# Fitting a minibinder to a tRNA-binding domain

How can a small helical protein cover greasy side chains while also satisfying the charged residues and exposed backbone around them? That is the problem posed by this site on the tRNA-binding domain of methionine--tRNA ligase from Mannheimia succiniciproducens. The structures here, and the binding outcomes drawn from them, are computed rather than measured.

Target sequence: DFAKIDLRVAKVIKCEEVPESKKLLKFQLDLGFEQRQVLSGIKGAYNNPEELEGRFVIVVANLAPRKMKFGVSEGMILSAGTGGEDLYLLDVDAGVKAGSRVM

Starting binder: MTIYERIDAFLQEVVKNPGNKLGILQRMSSILSELLRGRSKKQLREIRKIAKEVFGKVIKENADDDAVALGLGQIYDLFDAEIESRINS

Folding the sequences together gives this model.
Amino acid sequence: DFAKIDLRVAKVIKCEEVPESKKLLKFQLDLGFEQRQVLSGIKGAYNNPEELEGRFVIVVANLAPRKMKFGVSEGMILSAGTGGEDLYLLDVDAGVKAGSRVM
Amino acid sequence: MTIYERIDAFLQEVVKNPGNKLGILQRMSSILSELLRGRSKKQLREIRKIAKEVFGKVIKENADDDAVALGLGQIYDLFDAEIESRINS
Repeated sequence: DFAKIDLRVAKVIKCEEVPESKKLLKFQLDLGFEQRQVLSGIKGAYNNPEELEGRFVIVVANLAPRKMKFGVSEGMILSAGTGGEDLYLLDVDAGVKAGSRVM
Repeated sequence: MTIYERIDAFLQEVVKNPGNKLGILQRMSSILSELLRGRSKKQLREIRKIAKEVFGKVIKENADDDAVALGLGQIYDLFDAEIESRINS
């Protein structure tokens, strides 16, 4: 099952609020081989999105683009927790490169 | 439970806890394994149709919550891709 889900390390280039959404943050992600915009419902746990810029996240990279009224989302950022404020992004060791596969 | 009801129950749990992406993926894998095991191609096509119906219903019910609707659509894409892969194998 995991062999069919393409998990990649991505670097957060930019992260900003979506003004019309209570839950979505908008990410510009560097996947090494390309950059993508991704929307993610983590605002409840990460209310200062600029602090996420420069960090790494893990993304499901083999999704069809999803057109939303706020823009297109081309991936799903992984998280753990129960949701709302109890939600945590996954971190990776320093030295990893954007686009690295998670195996 | 019917296939419809099993998929619906999974989606209701996703709506309840949309932030637990790892848990959602693990549960999706488990449910797909159970639903698709031993099925003929004809049966897989029927399950695919049912899945489209249930996901569509739940997405519509949650259309006012853009984060939940986005997540459900992304989960549908993965769910549907696995069924399609089994049909074409």

Each round makes one replacement in the template, the best binder so far, and is judged against it.

## Round 1: Q74W

Q: What happens when Q74, in the binder's fourth helix, becomes tryptophan?

A: Q74W is predicted to weaken binding greatly. Both residues lie against target L63 and M76, but tryptophan loses the hydrogen bond to the target's G75 backbone, and binder L70 leaves target S73. Glutamine's slim, polar side chain probably fits better here.

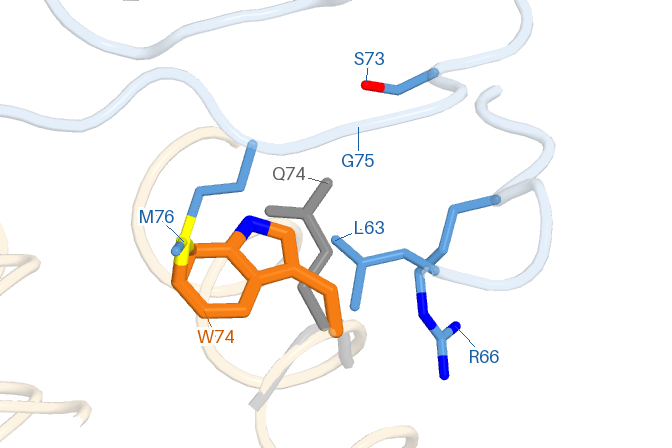
Q74W, with the old side chain gray, the new one orange, and target residues including L63, G75 and M76 blue. These views use one predicted model apiece and draw its polar contacts as dashes; only those that persist from model to model count as bonds in the text.

## Round 2: L25Y

Q: How does tyrosine fare at binder L25, in the second helix?

A: L25Y is a far poorer predicted binder. Leucine only grazes target I5, V60 and L78. The tyrosine cannot be placed reliably, so crowding is only a possible explanation.

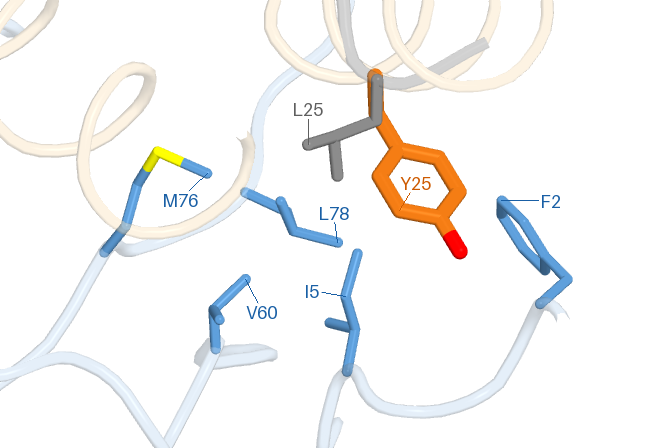
L25Y near target I5, V60 and L78.

## Round 3: V58Y

Q: And tyrosine at binder V58, in the third helix?

A: V58Y is predicted to strengthen binding and joins the template. Neither residue touches the target consistently, so the effect is presumably indirect. Binder L32 and E82 now meet target F2, and E82 hydrogen-bonds to the target's A3 backbone and escapes the like charge of target D1. Binder S85 loses its hydrogen bond to target K4.

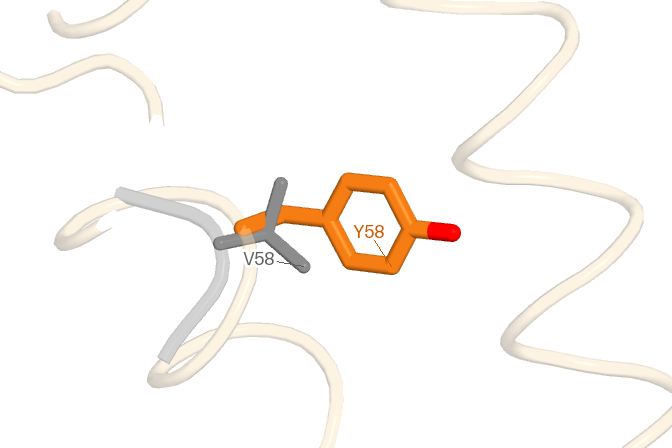
V58Y, with no target residue close enough to show.

## Round 4: L70Y

Q: What does tyrosine do at binder L70, in the fourth helix?

A: With L70Y, predicted binding is sharply reduced. Tyrosine keeps leucine's contacts with target L39, R66, M68 and S73 and adds hydrogen bonds to S73 and the G75 backbone, while binder N20 loses its bond to target G81. The added bonds may not repay the cost of fitting a larger, more polar group.

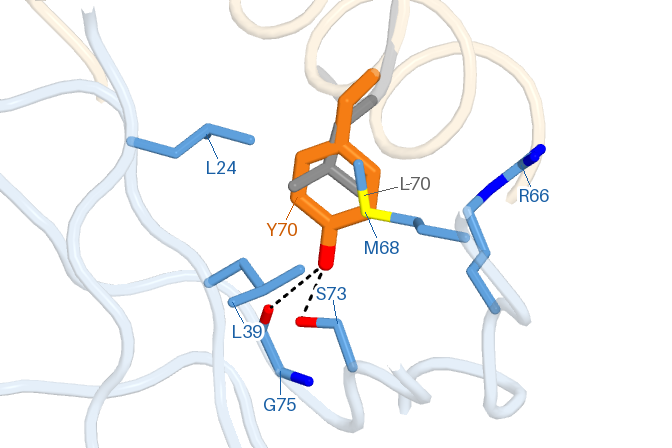
L70Y among target L39, R66, M68, S73 and G75.

## Round 5: N17H

Q: What if the binder's loop residue N17 becomes histidine?

A: N17H leaves predicted binding about the same and is not kept. Contact with target T82 gives way to a hydrogen bond to its backbone, while binder L32 leaves target F2. These changes may offset each other.

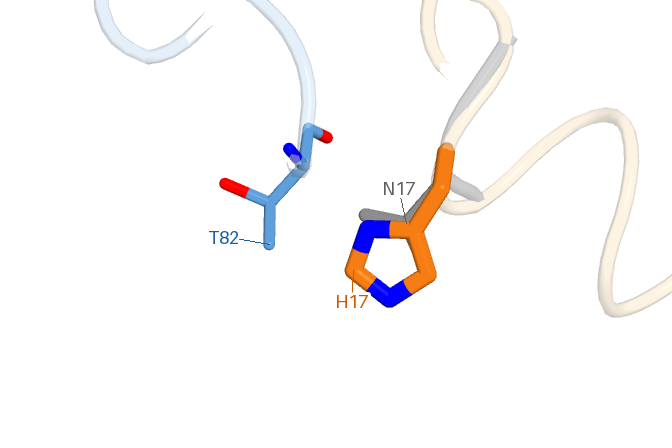
N17H beside target T82.

## Round 6: N20H

Q: How does histidine fare nearby, at binder N20?

A: N20H is predicted to bind worse. It keeps the hydrogen bond to the target's G81 backbone and adds contact with A80. However, binder L32 and E82 lose target F2, and E82 loses its bond to target A3, suggesting an unfavorable shift in how the binder sits.

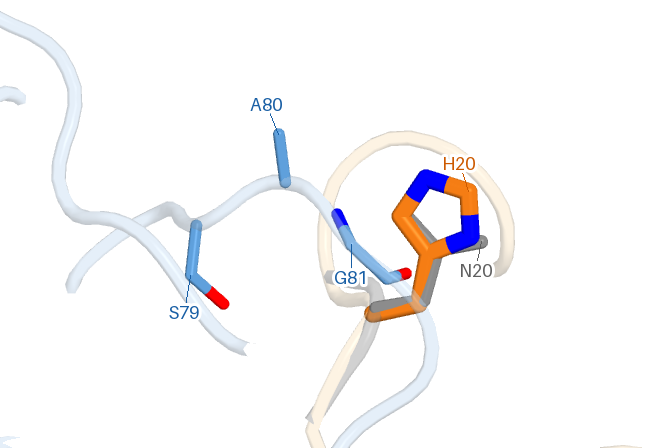
N20H beside target S79, A80 and G81.

## Round 7: K21T

Q: What follows when binder K21, in the second helix, becomes threonine?

A: K21T improves predicted binding and is carried forward. Threonine retains the contacts with target M76 and L78 and the backbone pairing with S79, and adds hydrogen bonds to the I77 and S79 backbone. Its short reach probably suits this target strand. Elsewhere, binder N17 gains bonds to the target's G81 and T82 backbone and binder I75 meets target M76, though binder L70 and R86 leave target S73 and D1, respectively.

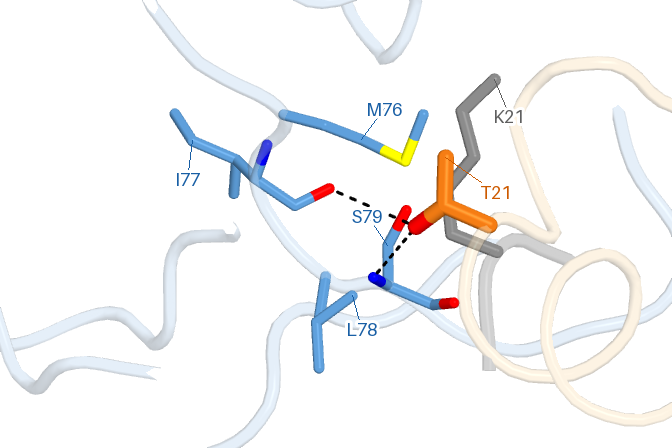
K21T along target M76, I77, L78 and S79.

## Round 8: V68T

Q: What does threonine do at binder V68, in the fourth helix?

A: V68T makes no clear difference to predicted binding, so valine stays. Valine has no stable target contact, and the similarly shaped threonine merely brushes target K23.

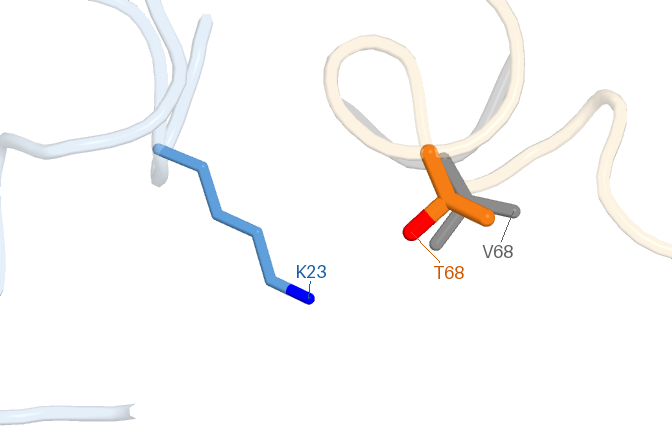
V68T near target K23.

## Round 9: N20V

Q: What if binder N20 becomes valine?

A: N20V is predicted to weaken binding. Asparagine only skims the target in this template, whereas valine rests on target G81 and T82. Binder N17 loses its hydrogen bonds to those same residues, which may explain the setback.

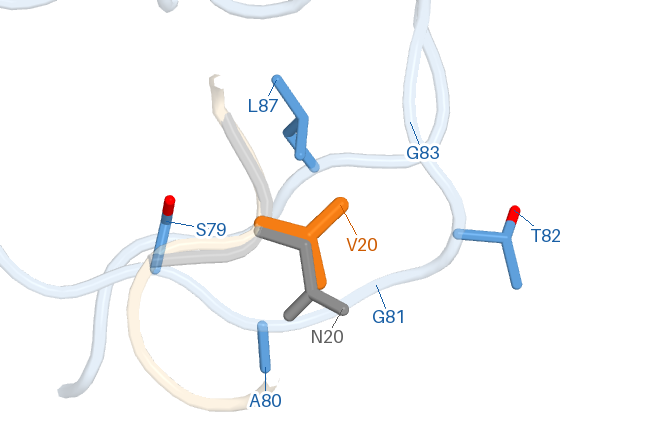
N20V near target G81, T82 and G83.

## Round 10: S85D

Q: How does aspartate fare at binder S85, in the fourth helix?

A: Predicted binding is essentially unchanged by S85D, which is not kept. The template's serine hydrogen-bonds to target K4. Aspartate simply lies against that lysine, forming no salt bridge despite its opposite charge.

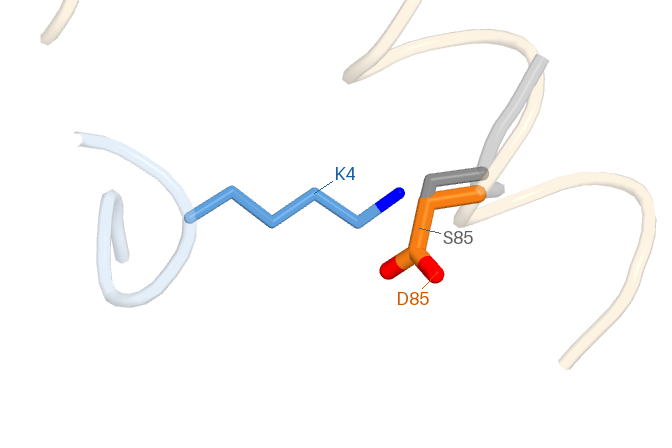
S85D beside target K4.

## Round 11: N17L

Q: What happens with leucine at binder N17?

A: N17L is a poorer predicted binder. Leucine still touches target T82, but its side chain cannot reproduce asparagine's hydrogen bonds to the G81 and T82 backbone, the likely cause.

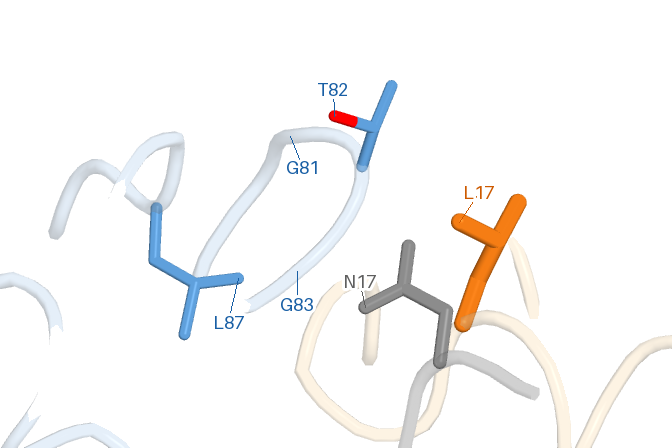
N17L near target G81 and T82.

## Round 12: R6K

Q: What if binder R6, in the first helix, becomes lysine?

A: R6K is predicted to bind about equally well, and the template stands. The positive charge is preserved, and neither residue makes lasting contact with the target.

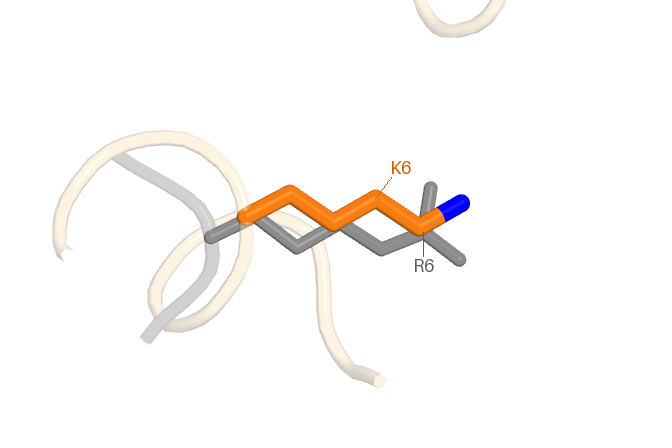
R6K, with no target residue near enough to draw.

## Round 13: Q26Y

Q: What does tyrosine do at binder Q26, in the second helix?

A: Q26Y leaves predicted binding much as it is and is set aside. Neither side chain engages the target consistently, so the ring apparently has little to contribute.

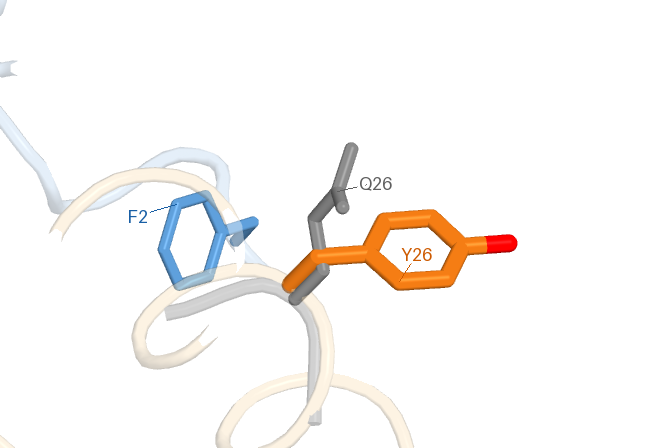
Q26Y near target F2.

## Round 14: N17Y

Q: And tyrosine at binder N17?

A: N17Y reduces predicted binding. As with leucine, contact with target T82 survives but the bonds to the G81 and T82 backbone vanish. Histidine, tolerated in an earlier template, does bond to that backbone, which supports a role for hydrogen bonding here.

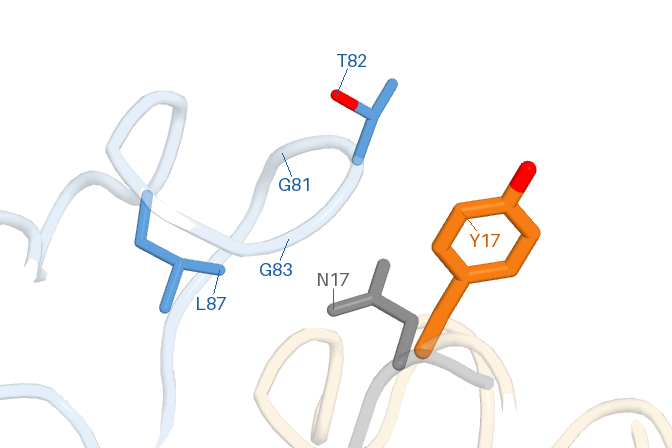
N17Y near target G81 and T82.

## Round 15: S85Q

Q: How does glutamine fare at binder S85?

A: With S85Q, predicted binding is about level, and serine stays. Like aspartate, glutamine trades the hydrogen bond to target K4 for simple contact, suggesting that this bond is dispensable.

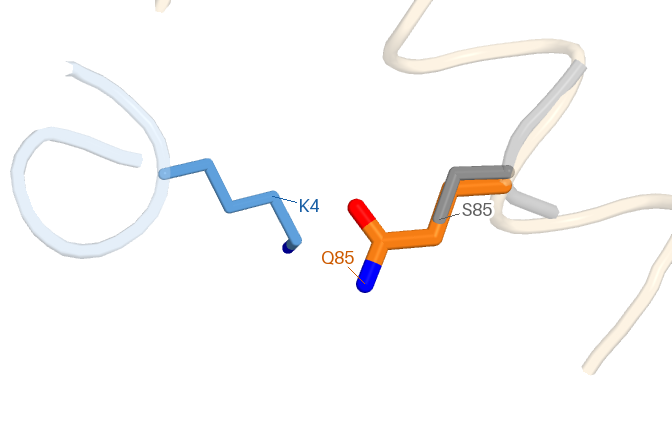
S85Q beside target K4.

## Round 16: A67S

Q: What follows when binder A67, in the fourth helix, becomes serine?

A: A67S is a comparable predicted binder and is not adopted. Both small residues rest against target K23, and the added hydroxyl finds no hydrogen-bond partner on the target.

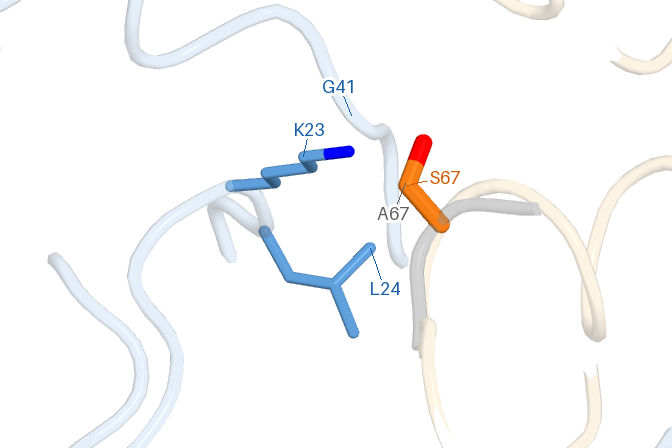
A67S near target K23, L24 and G41.

## Round 17: L70D

Q: What happens with aspartate at binder L70?

A: L70D is predicted to bind far worse. Aspartate keeps target M68 but loses L39 and R66. Binder N17 also loses its bonds to target G81 and T82, and binder L25 leaves target M76. Together with L70Y, this suggests a spot suited to leucine's size and nonpolar character.

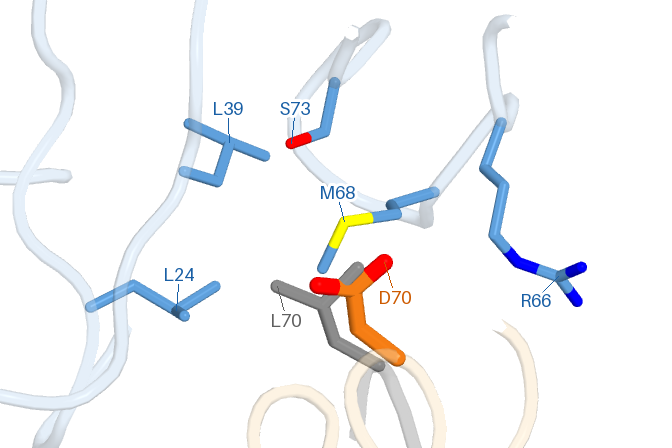
L70D among target L39, R66 and M68.

## Round 18: D66R

Q: What if binder D66, in the fourth helix, becomes arginine?

A: D66R greatly reduces predicted binding. Contact with target F70 remains, but the hydrogen bond to S21 and the contact with L24 are gone. Arginine also sits near target K69, probably adding charge repulsion.

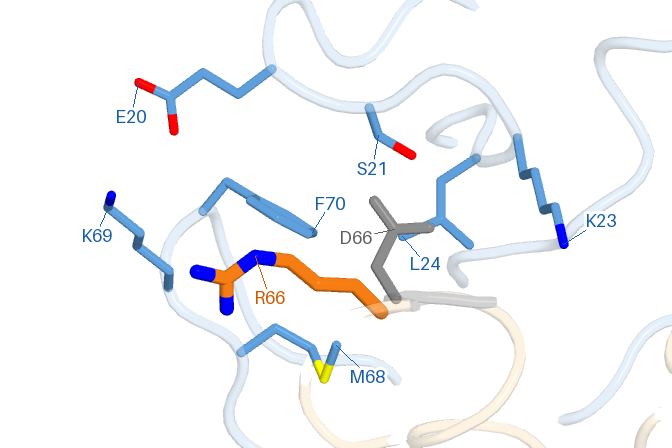
D66R near target S21, L24, K69 and F70.

## Round 19: D66W

Q: And tryptophan at binder D66?

A: D66W is predicted to weaken binding. The ring spreads over target E20, S21, M68 and F70 but gives up the S21 hydrogen bond and the L24 contact. Those shared losses may explain both D66 outcomes, with arginine's charge making its penalty larger.

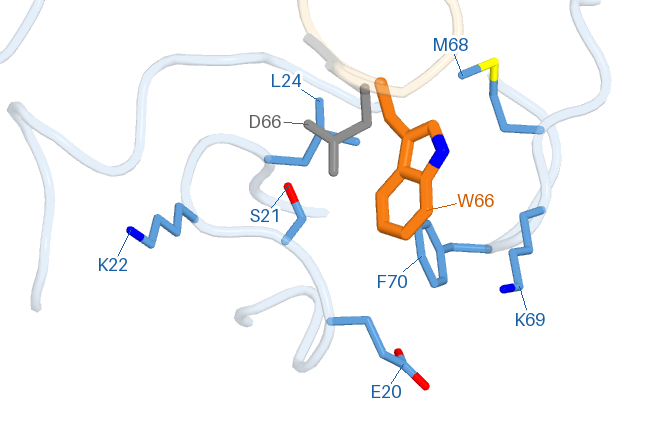
D66W near target E20, S21, M68 and F70.

## The resulting design: K21T/V58Y

The best design overall is K21T/V58Y. It is predicted to bind far better than the starting binder, and its interface is modelled with confidence.

Final binder: MTIYERIDAFLQEVVKNPGNTLGILQRMSSILSELLRGRSKKQLREIRKIAKEVFGKYIKENADDDAVALGLGQIYDLFDAEIESRINS

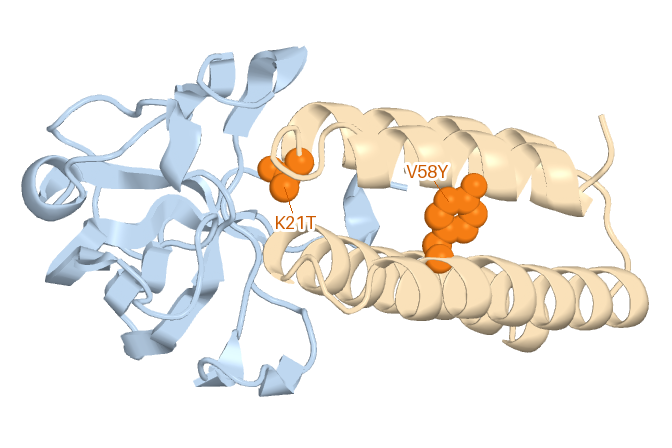
The final complex, with the target pale blue, the binder pale orange and the K21T/V58Y side chains as orange spheres.

## What this target wants from a binder

The predictions favor compact polar side chains that hydrogen-bond to the target's backbone: binder T21 to target I77 and S79, binder N17 to target G81 and T82, and binder Q74 to target G75. They also favor leucine at binder position 70, against target L39, R66 and M68, and aspartate at binder position 66, bonded to target S21. Binder Y58 appears to help indirectly. Salt bridges from binder D65 and D77 to target K23 and R66, respectively, are modelled too, but no replacement tests them.

The replacements tried at binder positions 6, 26, 67, 68 and 85 make little predicted difference. On the binder, the predictions argue against large aromatics at 25, 66, 70 and 74, negative charge at 70, positive charge at 66, leucine or tyrosine at 17, and histidine or valine at 20. Extra contacts alone do not ensure better predicted binding, particularly when existing hydrogen bonds are lost in exchange.